# A minibinder against the helical face of an E2 enzyme

The binder covered a mostly helical surface near the start of the target chain, where lysines surround a small hydrophobic patch. The target was an N-terminal E2 ubiquitin-conjugating enzyme from Protostomia, and the binder was a 69-residue minibinder.

Target sequence: MCKVIKKRLQKELMSLIKEPPPGVTVDAESVSQNLSQWIVNIDGVEGTLYEGEHFQLSFKFNNRYPFDSPEVVFIGPNIPIHPHIYSNGHICLSILTDDWSPALSVQSVCLSISSMLSSCREKKRPPDNTIYVKTCKKNPKETKWWYHDDSV

Starting binder: NPPPPVRDALIAIKLIRRDFDDPEVKRAASDLIDLIERENPSPSLYDRPISPEAYRRMDELQDLADRLN

The predicted pose of the binder on its target:
């Protein structure tokens, strides 16, 4: 990982621990040992459908970060049931693909995901979940999303 | 939001000190580490939030790292 990307990610780590979005935590020791992959914990916000639930995100950074978006997926035993989150952990969120900008950050992505969860009115999978999971690419950044707004 | 725990703050500041070449950044990081360790002299205290003063100096360190990058 080049020095410029290291400096960017270390500044982002400091920002994330200083001013985390609600319910968002990171294991700074784990990140310090592998800057190219972050495990970020996201707790459901009080008063939402996800109150008391605990989720994990994996962020993977390639050599063109921050010009390329991070690869962001839910991992672990608890993948949120949400109309924009597939059962394999893939996330339908435009800032992770077409609307990514180098001005965005791990902190801003976590805030957006927490906001997406908090605005959910009904826990259900996307209507194409079974077909998507069987046919999708491993890297969700390579997926052309069908944005379906009738449930969100 | 409460300030970060001592453990997380020290890790993040030490990473800045390690990888930023500018002597002013390294000195500011070292001085902040010294403050936090004086305020928290035992590892049993590392789950506590850092002091408000240490938190303010993290802002200053971040601004310095941004300006001198």

Every structure and binding verdict here came from computation, not experiment.

The binder's first helix lay against target Gln10, Met14 and Ile17 and reached across to Ala28, Glu29 and Ser32. Its third helix ran along target Lys11, Met14, Ser15 and Lys18. A script chose the mutations, and each variant was built on and compared with the best design so far, called the reference.

## The hydrophobic patch and its rim

The first variant changed binder Pro4 to Ala and Met58 to Gln. Pro4, in the opening loop, had rested on target Ile17 and Lys18, and Met58, in the third helix, on Met14 and Lys18. Relative to the reference, predicted affinity was greatly lowered. No reliable bound arrangement emerged. Both mutations reduced nonpolar surface, a plausible cause, but their effects could not be separated.

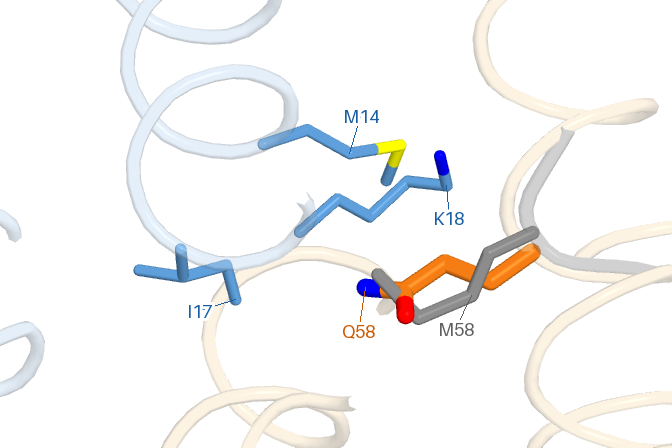
Binder Met58 to Gln is overlaid on the reference pose, with the old side chain gray, the new one orange, and target Met14, Ile17 and Lys18 blue. Dashes in these pictures mark polar contacts in a single prediction; the text counts only contacts that most of the models share.

In the binder's first helix, Asp8 to Phe and Ile11 to Lys came together. Asp8 had touched target Ile17 and Ala28, and Ile11 had touched Ala28 and Glu29. The prediction was a probable, severe impairment of binding. The binder could not be placed with confidence. The ring may have been too bulky, or the lysine a poor substitute for a compact hydrophobic contact.

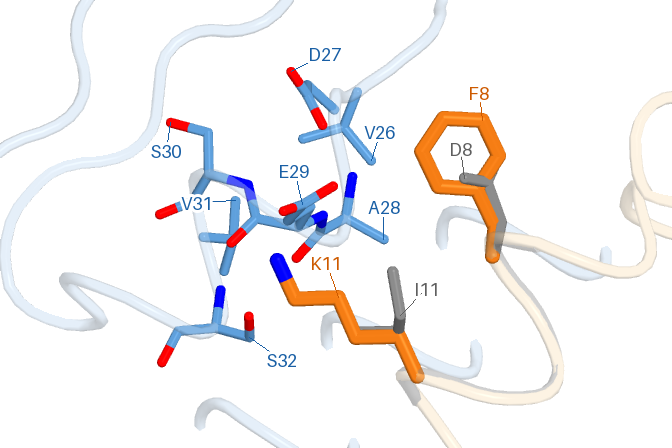
Binder Asp8 to Phe and Ile11 to Lys are overlaid on the reference pose beside target Val26 through Ser32.

Binder Ala12 to Val enlarged a first-helix residue that sat against target Met14. Introduced alone, it gave an improved predicted affinity, and this variant became the reference. Valine kept Met14 and also reached target Leu13, although binder Ile16 lost contact with target Gln10. The added methyl groups probably filled hydrophobic space that alanine had left open.

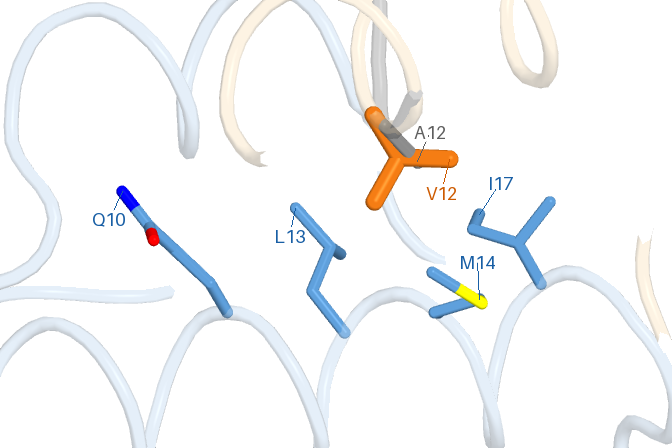
Binder Ala12 to Val is shown with target Gln10, Leu13, Met14 and Ile17.

## Polar contacts at target Gln10 and Ser15

Binder Asp19 to Asn removed the charge from a first-helix residue that touched target Lys6 and hydrogen-bonded to Gln10. The computed effect on binding was negative. Asparagine still lay against Gln10, but the hydrogen bond and the Lys6 contact were gone. A carboxylate probably suited this lysine-rich stretch better than a neutral amide of similar shape.

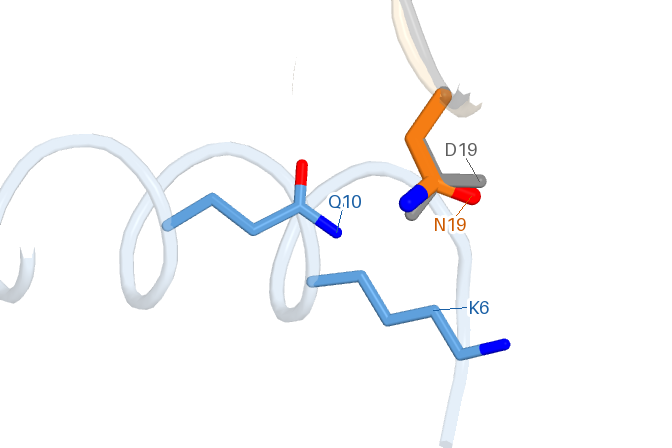
Binder Asp19 to Asn is shown with target Lys6 and Gln10.

Binder Ile16 to Leu, in the first helix, was paired with Gln62 to Glu, in the third. Both original residues touched target Met14, and Gln62 also hydrogen-bonded to Ser15. Judged against the reference, the predicted effect on binding was a large reduction. Leu16 kept Met14, while Glu62 exchanged the glutamine's contacts for a salt bridge to target Lys18, against which binder Asp59 no longer packed. The new acid may have competed for a lysine that already had a partner, though the leucine could also have contributed.

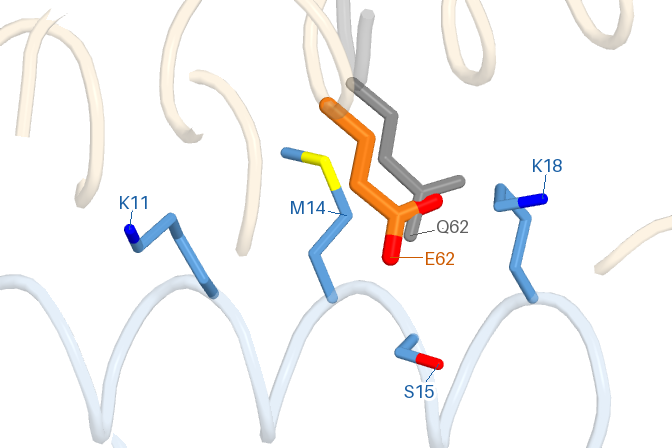
Binder Gln62 to Glu is shown with target Lys11, Met14, Ser15 and Lys18.

## Along the target's first helix

Binder Asn1 to Trp and Asp66 to Trp altered opposite ends of the chain. Asn1 had hydrogen-bonded to the backbone of target Pro20, and Asp66, in the third helix, had formed a salt bridge with Lys11. Modelled binding strength seemed higher than for the reference, and both mutations were carried forward. Trp1 only grazed Pro20, whereas Trp66 spread over target Arg8, Lys11 and Glu12, and binder Ile16 regained target Gln10. Long charged side chains have hydrocarbon stems on which an indole ring can rest, making Trp66 the likelier contributor, although this variant did not isolate it.

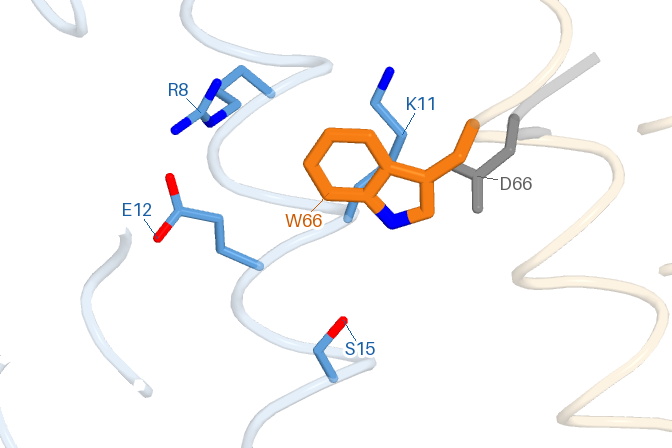
Binder Asp66 to Trp is shown with target Arg8, Lys11, Glu12 and Ser15.

Next came binder Asp19 to Ile with Asp59 to Pro. Asp19 had hydrogen-bonded to target Gln10, and Asp59, in the third helix, had formed a salt bridge with Lys18. Expected affinity fell far below that of the reference. The modelling settled on no dependable complex. Neither replacement could supply the old polar interaction, and proline, lacking a backbone amide hydrogen, may also have disturbed the helix.

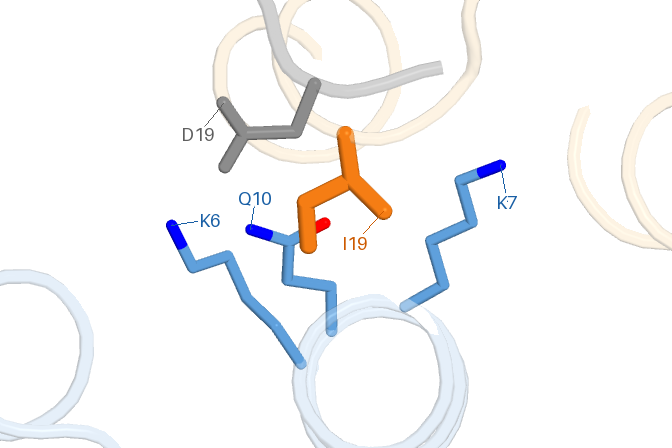
Binder Asp19 to Ile is overlaid on the reference pose near target Lys6, Lys7 and Gln10.

Binder Val12 to Phe was combined with Gln62 to Ile. Val12 had nestled against target Leu13 and Met14, while Gln62 had touched Met14 and bonded to Ser15. The computed verdict was a probable impairment of binding, and a large one. The binder's position was uncertain. Phenylalanine may have overfilled the space that valine occupied, and isoleucine had no side-chain group to bond with the serine.

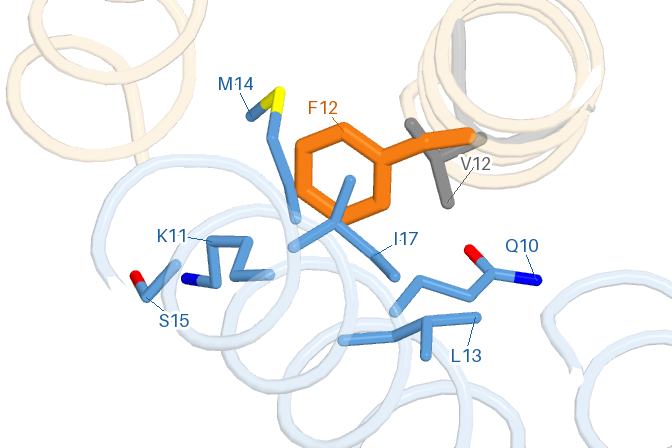
Binder Val12 to Phe is overlaid on the reference pose among target Gln10, Leu13, Met14 and Ile17.

Binder Asp59 to Glu lengthened the salt-bridge partner of target Lys18 by one methylene. Introduced alone, it left predicted affinity badly compromised. Glutamate made only glancing contact with Lys18, and the bridge disappeared. Target Ile17 also lost binder Asp8 and gained Val12 and Met58. Since the charge was unchanged, the position apparently depended on exactly where the carboxylate sat.

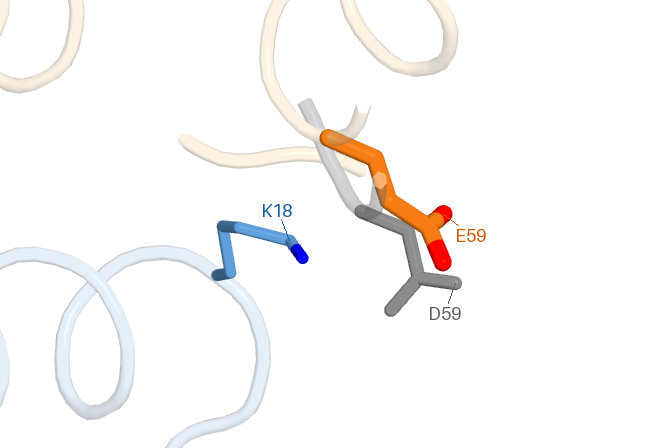
Binder Asp59 to Glu is shown with target Lys18.

Binder Trp66 to Ile replaced the ring lying across target Arg8, Lys11 and Glu12. The effect on predicted binding was negative. Isoleucine scarcely reached Lys11, and among other shifts, binder Asp59 came close to the likewise negative target Glu19. This single mutation suggested that tryptophan's breadth mattered and that hydrophobicity alone was not enough.

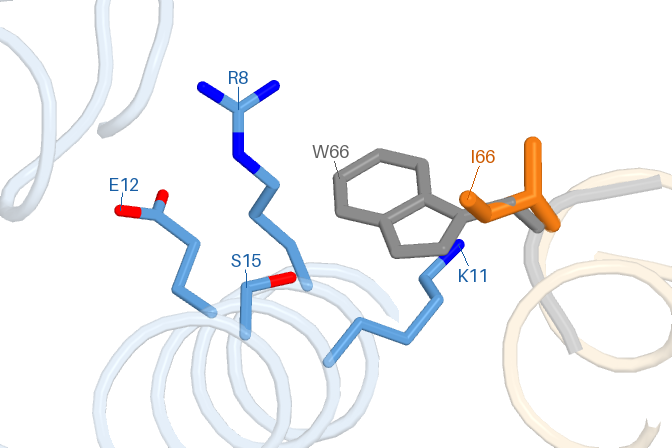
Binder Trp66 to Ile is shown with target Arg8, Lys11, Glu12 and Ser15.

Binder Pro4 to Asp changed the loop residue resting on target Ile17 and Lys18. Judged against the reference, the modelled effect on binding was a steep reduction. No trustworthy placement was found, despite the nearby lysine that an acid might have paired with. Proline's nonpolar ring or its backbone rigidity probably mattered, which would also fit the earlier variant containing Ala4.

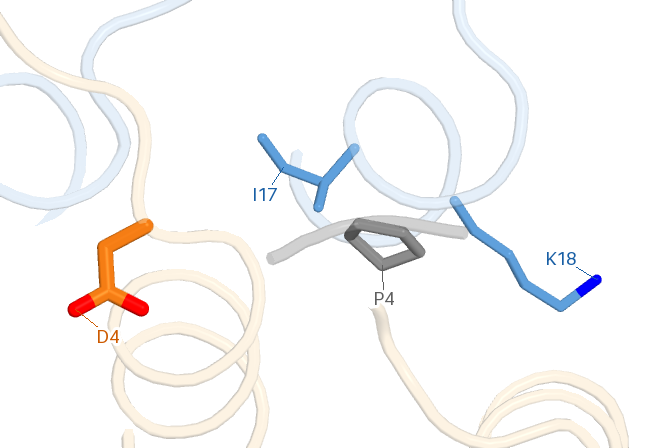
Binder Pro4 to Asp is overlaid on the reference pose beside target Ile17 and Lys18.

Binder Asp19 to Tyr and Trp66 to Ala replaced, respectively, the hydrogen-bond partner of target Gln10 and the cover over Arg8, Lys11 and Glu12. Predicted binding strength seemed far lower than for the reference. The complex was too uncertain for contacts to be read. Losing the acid and losing the ring had each been unfavorable alone, so both probably contributed.

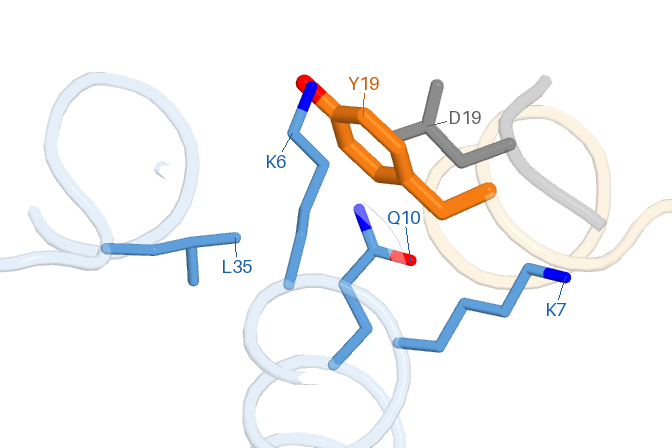
Binder Asp19 to Tyr is overlaid on the reference pose near target Lys6, Lys7, Gln10 and Leu35.

## Around target Lys11, Met14 and Lys18

Binder Ala65 to Phe enlarged a third-helix residue that touched target Lys11. Relative to the reference, computed affinity was lowered. Phe65 nevertheless contacted both Lys11 and Met14 and made a backbone hydrogen bond to Lys11. Elsewhere, binder Val12, Tyr55 and Asn69 gained interactions, while Asp8, Ile16 and Gln62 lost some. These mixed changes did not clearly explain the result.

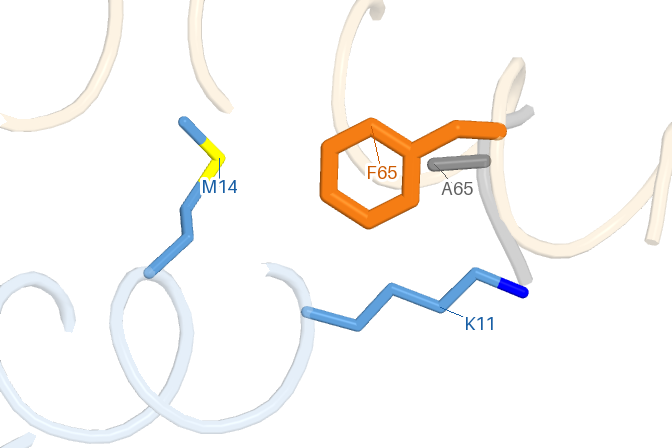
Binder Ala65 to Phe is shown with target Lys11 and Met14.

Binder Trp1 to Gln came with Ala65 to Leu. Trp1 had only brushed target Pro20, and Ala65 had lain against Lys11. The prediction was a probable improvement in binding, and the variant became the reference. Gln1 held no lasting target contact. Leu65 touched Lys11 and Met14 and made a backbone hydrogen bond to Lys11. Binder Val12 and Met58 replaced Asp8 against target Ile17, and binder Phe20 replaced Ile16 against target Gln10. Because phenylalanine had made the same direct contacts, leucine's smaller, more adaptable shape may have mattered, but a contribution from Gln1 could not be excluded.

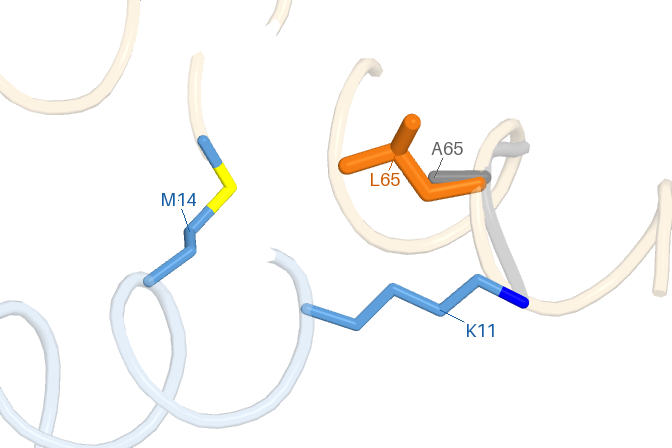
Binder Ala65 to Leu is shown with target Lys11 and Met14.

Binder Val12 to Ile was paired with Leu65 to Glu. Val12 had touched target Leu13, Met14 and Ile17, and Leu65 had touched Lys11 and Met14. Together, the mutations gave a severely compromised predicted affinity. Ile12 kept valine's partners, but Glu65 only skimmed target Gln10 and Lys11, and binder Leu15, Ile16 and Phe20 lost contacts. Placing a charge beside target Met14 was the more plausible cause, although the larger Ile12 might have displaced its neighbors.

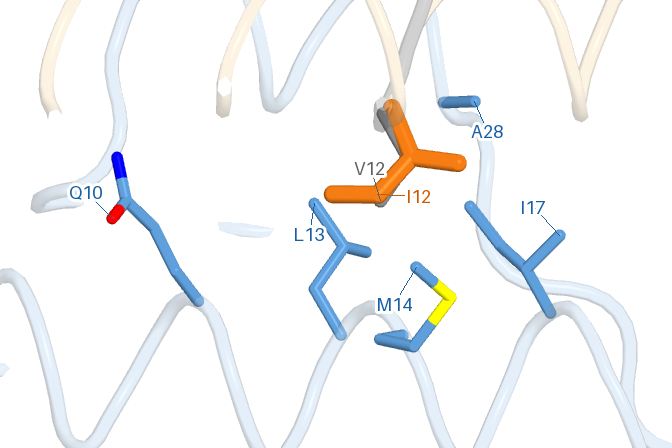
Binder Val12 to Ile is shown with target Gln10, Leu13, Met14, Ile17 and Ala28.

Binder Met58 to Lys and Asp59 to Lys changed adjacent third-helix residues. Met58 had covered target Met14 and Ile17, and Asp59 had paired with Lys18. The expected effect on binding was strongly negative. No convincing complex was obtained. One lysine probably brought charge onto the hydrophobic patch, while the other would have turned attraction to Lys18 into repulsion.

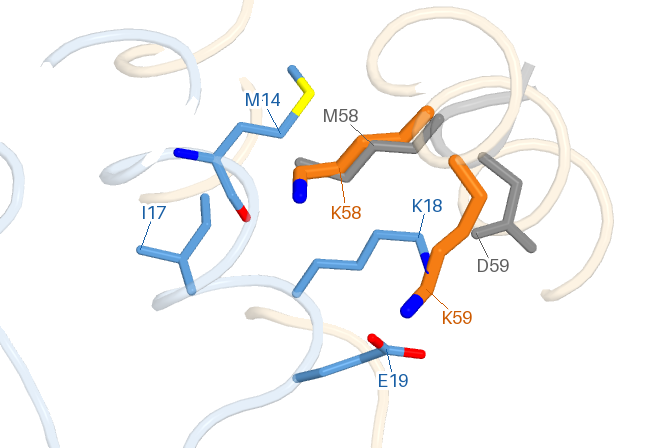
Binder Met58 to Lys and Asp59 to Lys are overlaid on the reference pose near target Met14, Ile17, Lys18 and Glu19.

## The whole interface

The best design carried Asn1 to Gln, Ala12 to Val, Ala65 to Leu and Asp66 to Trp. Its interface was modelled with confidence, and its predicted binding was far better than that of the starting binder.

Final binder: QPPPPVRDALIVIKLIRRDFDDPEVKRAASDLIDLIERENPSPSLYDRPISPEAYRRMDELQDLLWRLN

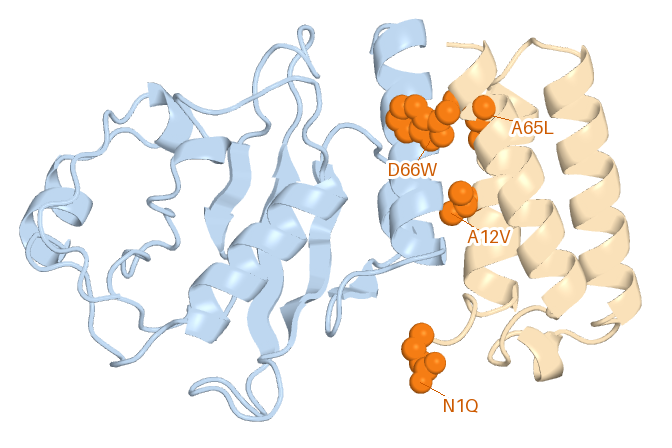
The final complex is shown with the target pale blue, the binder pale orange and the side chains that differ from the start as orange spheres.

The predictions favored medium-sized nonpolar side chains over target Leu13, Met14 and Ile17, supplied by binder Val12, Met58 and Leu65, with Pro4 at the rim. Single mutations supported Val12 and Pro4, whereas the evidence for Met58 and Leu65 came from paired changes. At binder position 66, a broad aromatic ring over target Arg8 and Lys11 was preferred.

Around that core, the predictions favored short acids: binder Asp19 beside target Lys6 and Gln10, and binder Asp59 against target Lys18. Binder Gln62, bonded to target Ser15, also appeared worth keeping, though it was never changed alone. The models argued against neutralizing Asp19, lengthening Asp59, shrinking Trp66, or placing aspartate at position 4 or phenylalanine at 65. Less directly, they disfavored large rings at binder positions 8 and 12 and new charges at 11, 58, 62 and 65.